# Mutational analysis of a minibinder against a MarR family regulator

The target is a MarR family transcriptional regulator from Hyphomicrobiales.

Target sequence: MIDIDPQHARLSGDETLPEVGLGLLLREADQSFNRLLRGKLAEHGVTFGQFQHLRHLWAEDGLTQVEISRRIGIEKASSTSIVESLERAGWILRERDGSDRRKIRIVLTADGRGLEARLWDCARDTNRVAAQGFRPAEMAALFAGLTRVIENLKAGR

Starting binder sequence: MNIETALAILQFLGEFFGEEDAEEDVKDLIKAVRAAERSGPGSPEDIQDAVDDFTDRADEAYDRRR

Here is the predicted structure of the unmutated complex.
């Protein structure tokens, strides 16, 4: 097991090799990335779930909650409380579709639109920290390698 | 290499490793890669070559700044 505690970042001697598996590394990389990003978002009063919803709305305003939750990859039920919190914060509104009144579309307010640059800075800063010490070629290989892993696992090969 | 991975690599390298002029070059390259895929002659090998060429230039720029 790799210990991510900074006090244990240094491996003790040649007698101790950390247990390292592909699945463990993927989980810990994802968790470490999201932990730092969450901390940066919290400085702006924004949760990770709120950011995920906002980023899709910045790309395409007026999505339904089903469409947003599908793009994020979370259950609709998980999205409901987040959408409510975004509305309470004044960043979105719910509007009925003009042609199909049964559809509710999520629309950015001016305040919600105004967050975009600052919150993208949070993501940029996190990526910059993650890329420290990498050469461009190493980062390109990491992207390609992770994509191949994902493709292999989806295909079951 | 699939096109989404290629675009992700190009965008990341341009953003975090590019010189001042690289951002416009990356935007032009991304546009060319998307156009090639839409026309159908863009093979995975052609996309890979474009990424490799850009990555090599980014590595050279990285070495100059060290």
């Amino acid at each position: 097991m790799i210990d991510i505690d900074p006090q244990h970042a240094r491996l003790s001697g040649d007698e101790t090799l950390p247990e390292v598996g592909l699945g463990l590394l993927l989980r810990e990389a994802d968790q470490s990335f999201n932990r730092l990003l969450r901390g940066k978002l919290a400085e702006h009063g924004v949760t990770f779930g709120q950011f995920q919803h906002l980023r899709h709305l910045w790309a395409e305003d007026g999505l339904t909650q089903v469409e947003i939750s599908r793009r994020i990859g979370i259950e609709k039920a998980s999205s409901t409380s987040i959408v409510e919190s975004l509305e309470r914060a004044g960043w979105i509104l719910r509007e009925r579709d003009g042609s199909d009144r049964r559809k509710i579309r999520i629309v950015l307010t001016a305040d919600g639109r105004g967050l975009e640059a600052r919150l993208w800075d949070c993501a940029r800063d996190t990526n910059r920290v993650a890329a420290q010490g990498f050469r461009p070629a190493e980062m390109a290989a990491l992207f390609a390698g992770l994509t191949r892993v994902i493709e292999n696992l989806k295909a079951g090969r | 290499m699939n096109i989404e991975t290629a675009l992700a690599i190009l965008q990341f390298l341009g953003e975090f490793f590019g010189e001042e002029d690289a951002e416009e070059d990356v935007k032009d390259l991304i546009k060319a890669v998307r156009a090639a895929e839409r026309s159908g002659p863009g093979s995975p090998e052609d996309i890979q070559d474009a990424v490799d060429d850009f990555t090599d230039r980014a590595d050279e720029a990285y070495d100059r700044r060290r």

All structures and binding changes described here are computational predictions, not experimental observations.

## 1. Binder positions 12, 17 and 63

The first design carries Phe12→Tyr + Phe17→Arg + Asp63→Glu. Originally, Phe12 lies against target Asn127, Ala131, Met139 and Phe143, Phe17 covers target Phe134, Arg135, Pro136 and Met139, and Asp63 forms a salt bridge with target Arg135.

Together, the mutations are predicted to destabilize the complex severely, leaving no reliable binding mode. Arg17 may contribute by bringing positive charge to a largely nonpolar patch beside target Arg135.

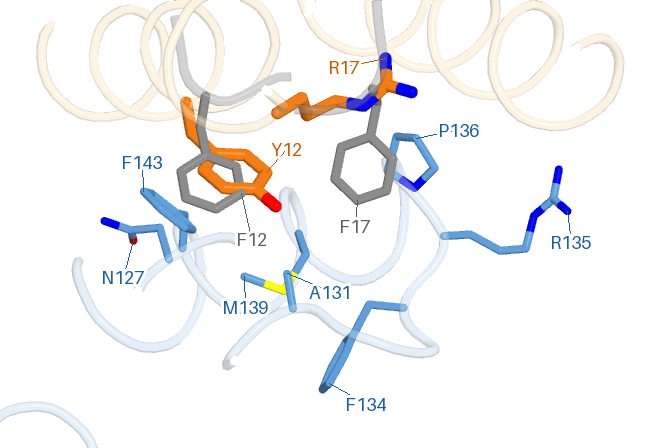
Phe12→Tyr and Phe17→Arg near target Ala131, Arg135, Met139 and Phe143, with old side chains gray, new ones orange and target residues blue. Each close-up shows one of several predicted models, with close polar atoms joined by dashes; only those that persist from model to model count as bonds in the text.

## 2. Binder positions 13, 59 and 63

Leu13→Lys + Asp59→Gln + Asp63→Tyr also modifies the starting binder. Leu13 touches target Pro136, and both aspartates pair with target Arg135. Asp59 additionally contacts target Pro136 and Ala137, hydrogen-bonding to the latter's backbone.

Strong destabilization is predicted, and the binder's placement is uncertain. Removing acids while adding a lysine plausibly makes it a poor match for target Arg135.

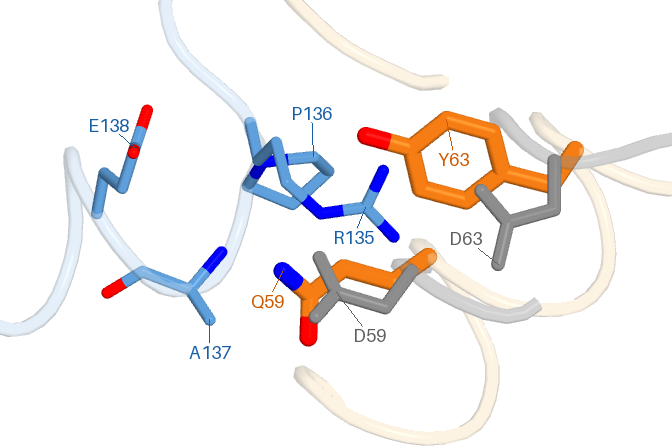
Asp59→Gln and Asp63→Tyr near target Arg135 to Glu138, superimposed on the earlier pose.

## 3. Binder positions 2 and 17

In Asn2→Pro + Phe17→Tyr, the asparagine being replaced hydrogen-bonds to target Glu151, and the phenylalanine covers target Phe134 to Pro136 and Met139.

This pair is predicted to stabilize the complex, and both mutations are carried forward. Tyr17 retains the ring contacts and adds hydrogen bonds to the backbone of target Ala131 and Phe134. Pro2 rests on target Thr147, and binder Thr5 now reaches target Phe143. The added hydroxyl is a plausible cause, although proline may share the credit.

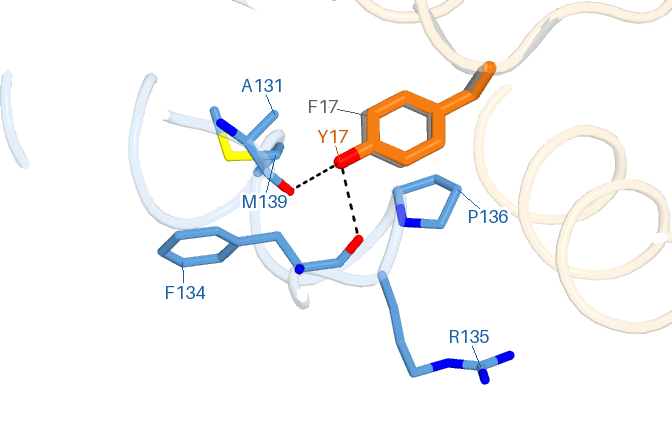
Phe17→Tyr beside target Ala131, Phe134, Pro136 and Met139.

## 4. Binder positions 16 and 17

Phe16→Tyr + Tyr17→Asn alters neighboring rings. Phe16 lies along target Arg124, Asn127 and Arg128, while Tyr17 makes the contacts just described.

Relative to design 3, the best design so far, the complex is predicted to be greatly destabilized. Tyr16 shifts to target Ala131, Asn17 makes no lasting contact, and binder Thr5 leaves target Phe143. Asparagine is probably too short and polar to replace the ring.

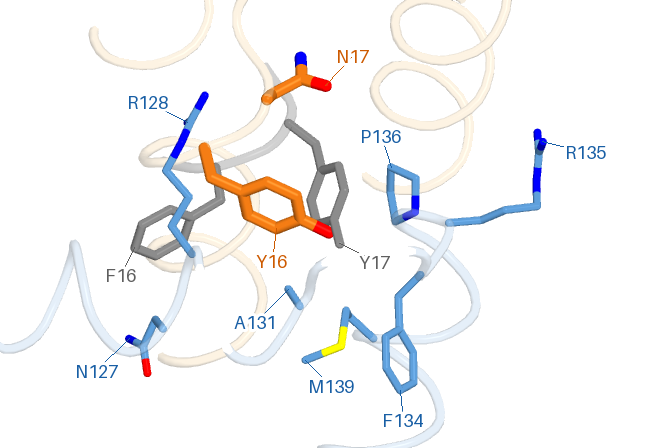
Phe16→Tyr and Tyr17→Asn near target Asn127, Ala131 and Pro136.

## 5. Binder positions 2 and 63

Pro2→Tyr + Asp63→Tyr replaces the proline on target Thr147 and the acid paired with target Arg135.

The model predicts destabilization. Tyr2 meets target Glu151, and Tyr63 touches target Arg135 without a compensating charge. Binder Thr5 and Glu15 lose their packing on target Phe143 and Arg124, respectively. The new contacts apparently fail to offset these losses.

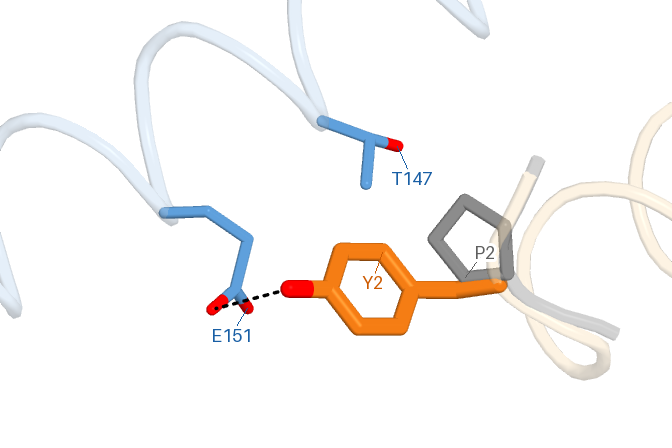
Pro2→Tyr near target Thr147 and Glu151.

## 6. Binder positions 13 and 16

Leu13→Ile + Phe16→Val places β-branched residues where leucine touches target Pro136 and phenylalanine spans target Arg124, Asn127 and Arg128.

Predicted stability is essentially unchanged, so design 3 is retained. Ile13 keeps target Pro136, and Val16 keeps target Asn127 and Arg128. Binder Glu15 exchanges its salt bridge with target Arg124 for a backbone hydrogen bond involving target Arg128. Position 16 seems not to require a ring.

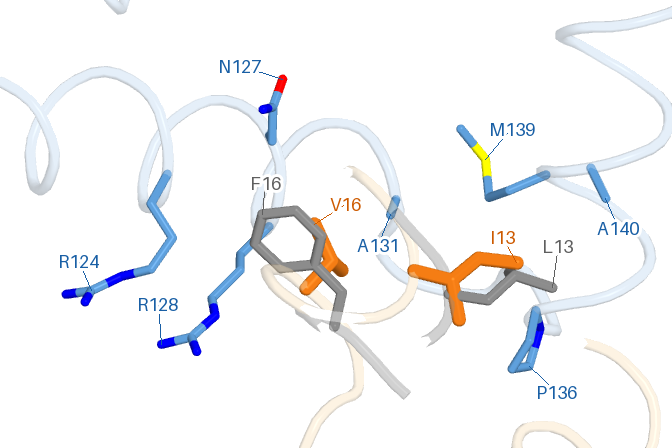
Phe16→Val and Leu13→Ile near target Asn127, Arg128 and Pro136.

## 7. Binder positions 5 and 59

Before Thr5→Ser + Asp59→Gln, Thr5 contacts target Phe143 and Thr147, hydrogen-bonding to the latter. Asp59 sits on target Pro136 and Ala137 and bonds to the alanine's backbone.

These mutations are predicted to destabilize the complex. Ser5 merely touches target Thr147, Gln59 lies against target Arg135 and Pro136, and neither hydrogen bond survives. Serine lacks threonine's methyl group, and glutamine may be too long for the backbone bond.

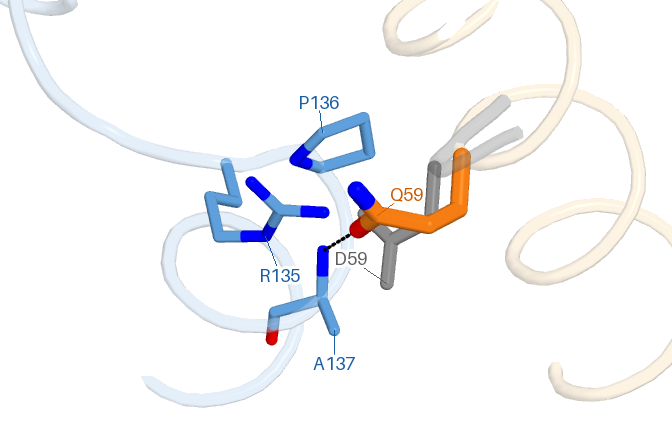
Asp59→Gln beside target Arg135, Pro136 and Ala137.

## 8. Binder positions 13, 15 and 62

Leu13→Val + Glu15→Val + Tyr62→Ala affects Leu13 on target Pro136, Glu15 paired with target Arg124, and Tyr62 against target Arg135 and Pro136.

A large destabilization is predicted. The valines only graze their former partners, Ala62 has no persistent contact, and binder Thr5 loses target Phe143. The smaller side chains probably leave the interface underpacked.

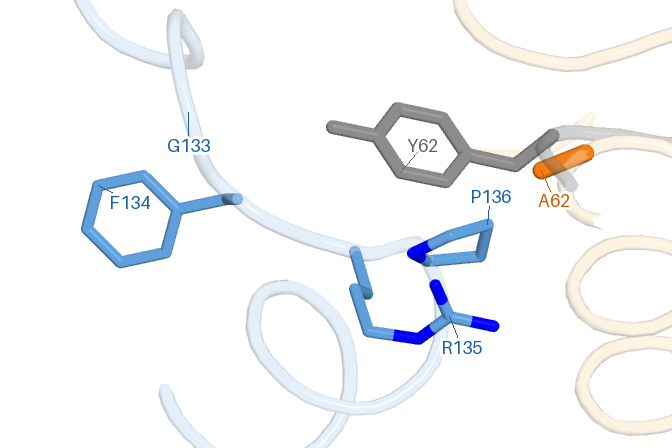
Tyr62→Ala near target Arg135 and Pro136.

## 9. Binder positions 2, 8 and 63

Pro2→Arg + Ala8→Ile + Asp63→Tyr changes the residues contacting target Thr147, Phe143 and Arg135, respectively.

The combination is predicted to destabilize the complex. Arg2 gains a salt bridge with target Glu151, and Ile8 still touches target Phe143. As in design 5, however, Tyr63 cannot pair ionically with target Arg135 and binder Thr5 loses target Phe143, which may outweigh the gain.

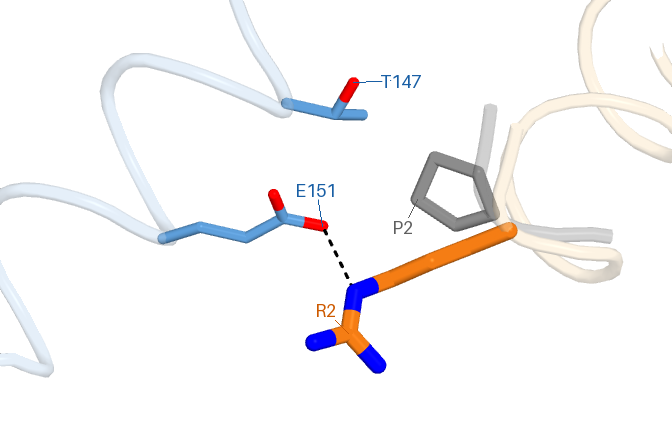
Pro2→Arg near target Thr147 and Glu151.

## 10. Binder positions 59 and 62

Asp59→Met + Tyr62→Val removes the hydrogen bond to the backbone of target Ala137 and the ring against target Arg135 and Pro136.

The complex is predicted to be sharply destabilized, and no dependable arrangement emerges. Methionine is poorly suited to that bond, and valine probably covers too little surface.

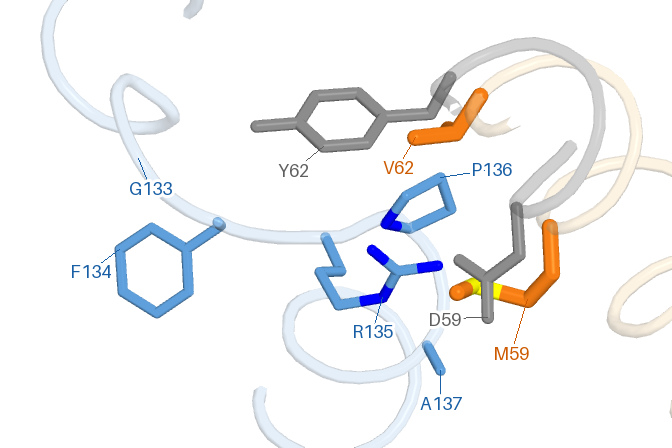
Asp59→Met and Tyr62→Val near target Arg135 to Ala137, superimposed on the earlier pose.

## 11. Binder positions 31, 58 and 65

Of the residues replaced in Lys31→Arg + Ala58→Ser + Arg65→Gln, only Ala58 consistently touches the target, at Pro136.

Severe destabilization is predicted, with the binding mode unresolved. A hydroxyl may sit poorly against proline, but the contacts do not explain so large an effect.

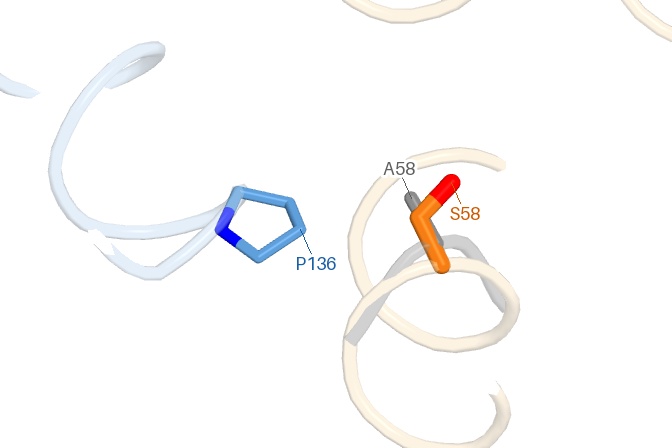
Ala58→Ser beside target Pro136.

## 12. Binder positions 12, 13 and 58

Phe12→Trp + Leu13→Val + Ala58→Val changes the ring among target Asn127, Ala131, Met139 and Phe143, along with the leucine and alanine on target Pro136.

The prediction is a destabilized complex. Trp12 contacts target Arg124, Asn127 and Phe143 but loses Ala131 and Met139, suggesting that it is too bulky for the original site. Val13 moves to target Ala140, Val58 stays on target Pro136, and binder Glu15 gains a salt bridge with target Arg128.

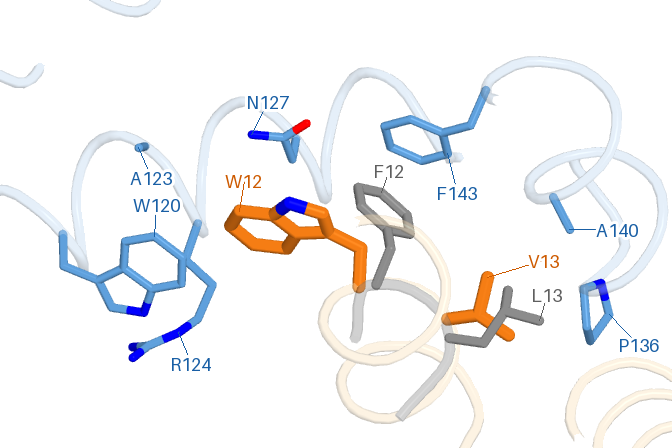
Phe12→Trp and Leu13→Val near target Arg124, Asn127, Ala140 and Phe143.

## 13. Binder positions 13 and 59

Leu13→Ile + Asp59→Thr revisits residues on target Pro136, of which Asp59 also contacts target Ala137 and bonds to its backbone.

No appreciable change in stability is predicted, and design 3 remains the best design so far. Both replacements preserve these contacts, and Thr59 also touches target Arg135. A short hydrogen-bonding side chain appears sufficient here, even without a charge.

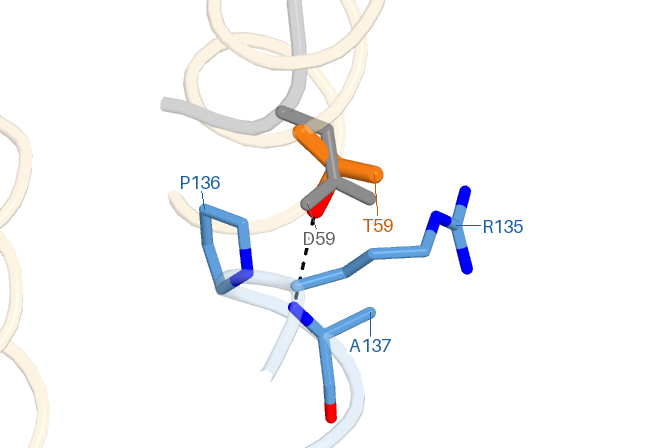
Asp59→Thr beside target Arg135, Pro136 and Ala137.

## 14. Binder positions 16, 26 and 59

In Phe16→Val + Val26→Ala + Asp59→Thr, Phe16 initially contacts target Arg124, Asn127 and Arg128, and Asp59 contacts target Pro136 and Ala137. Val26, in the binder's second helix, has no regular target partner.

The set is predicted to stabilize the complex, and all three mutations are carried forward. Val16, Thr59 and binder Glu15 behave as in designs 6 and 13, while Ala26 makes no steady contact. Those designs, both containing Ile13, were neutral, so the contacts do not reveal the source of the gain.

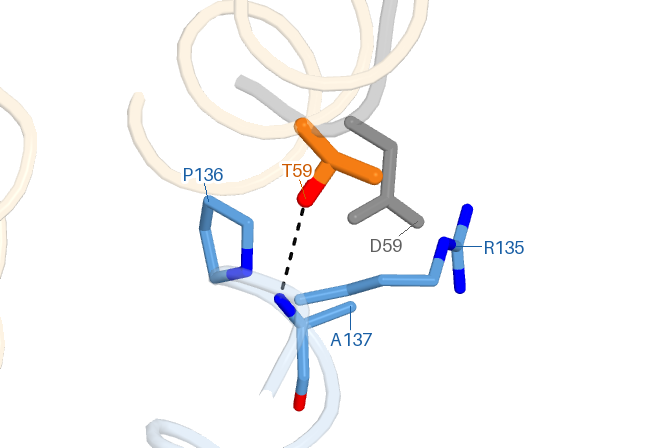
Asp59→Thr against target Arg135 to Ala137.

## 15. Binder positions 16, 58 and 63

Val16→Thr + Ala58→Pro + Asp63→Met replaces Val16 on target Asn127 and Arg128, Ala58 on target Pro136, and Asp63 paired with target Arg135.

Compared with design 14, the complex is predicted to be strongly destabilized, and its geometry is uncertain. Proline probably distorts the binder's third helix, and methionine cannot form the salt bridge.

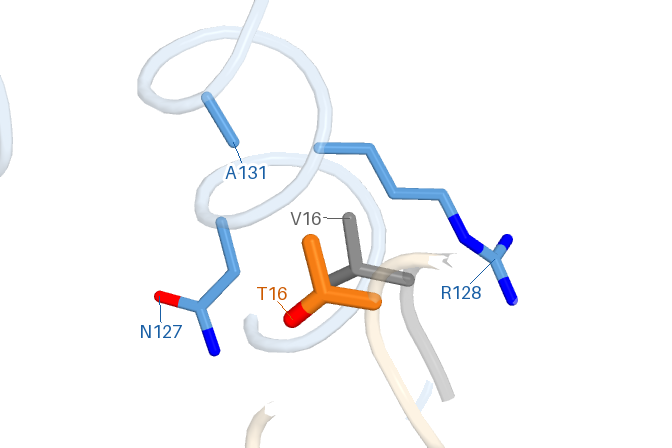
Val16→Thr near target Asn127, Arg128 and Ala131.

## 16. Binder positions 12, 15 and 62

Phe12→Arg + Glu15→Asn + Tyr62→Phe alters the ring beside target Met139 and Phe143, the glutamate contacting target Arg124 and Arg128, and the tyrosine on target Arg135 and Pro136.

The model predicts severe destabilization and cannot place the binder reliably. Introducing charge into the largely hydrophobic site of Phe12 is a likely contributor.

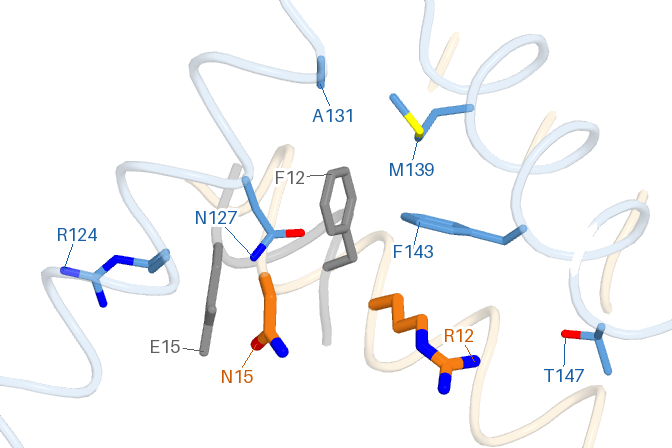
Phe12→Arg and Glu15→Asn near target Arg124, Asn127, Met139 and Phe143.

## 17. Binder positions 5, 15 and 17

Thr5→Asp + Glu15→Gln + Tyr17→Phe changes Thr5 on target Phe143 and Thr147, Glu15 beside target Arg124 and Arg128, and Tyr17, here hydrogen-bonded to the backbone of target Phe134.

These mutations are predicted to destabilize the complex greatly. Asp5 touches target Thr147 but lies near the like-charged Glu151. Phe17 still packs but lacks the hydrogen bond, whereas Gln15 adds one to target Asn127. Binder Pro2 and Phe12 lose target Thr147 and Ala131, respectively. Charge repulsion and the missing hydroxyl may both contribute.

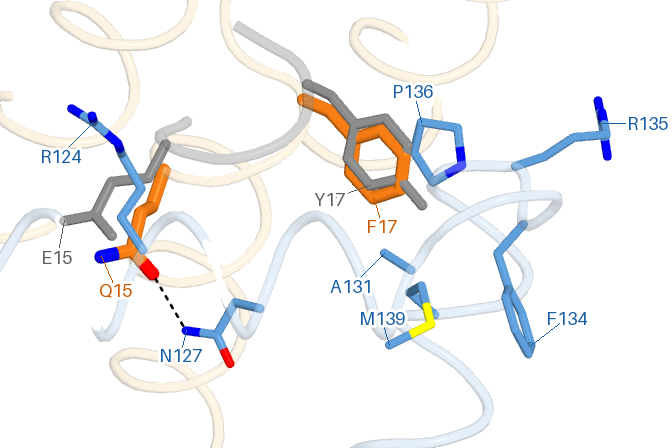
Tyr17→Phe and Glu15→Gln near target Arg124, Asn127, Phe134 and Pro136.

## The resulting design and the target's preferences

Design 14 is the best overall, carrying Asn2→Pro + Phe16→Val + Phe17→Tyr + Val26→Ala + Asp59→Thr. It is predicted to form a more stable complex than the starting binder, with a confidently modelled interface.

Final binder sequence: MPIETALAILQFLGEVYGEEDAEEDAKDLIKAVRAAERSGPGSPEDIQDAVDDFTDRATEAYDRRR

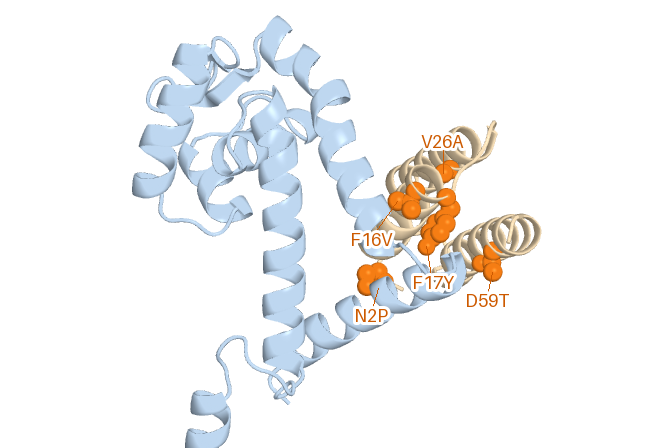
The final complex, with the target pale blue, the binder pale orange and side chains differing from the start as orange spheres.

Because every design combines mutations, preferences at single positions are inferences. In the binder's first helix, the predictions favor nonpolar packing by Ala8, Ile9 and Phe12 around target Phe143, with Phe12 also reaching target Met139. They favor leucine or isoleucine at 13 against target Pro136, and tyrosine at 17, which combines packing with a backbone hydrogen bond. Pro2 and Thr5 suit target Thr147, and valine suffices at 16.

In the third helix, they favor alanine at 58, a short hydrogen-bonding residue at 59 for the backbone of target Ala137, tyrosine at 62, and aspartate at 63 opposite target Arg135.

They disfavor positive charge at binder positions 12, 13 and 17, an acid at 5 near target Glu151, small residues at 17 or 62, long ones at 59, proline at 58, and loss of the salt bridge at 63.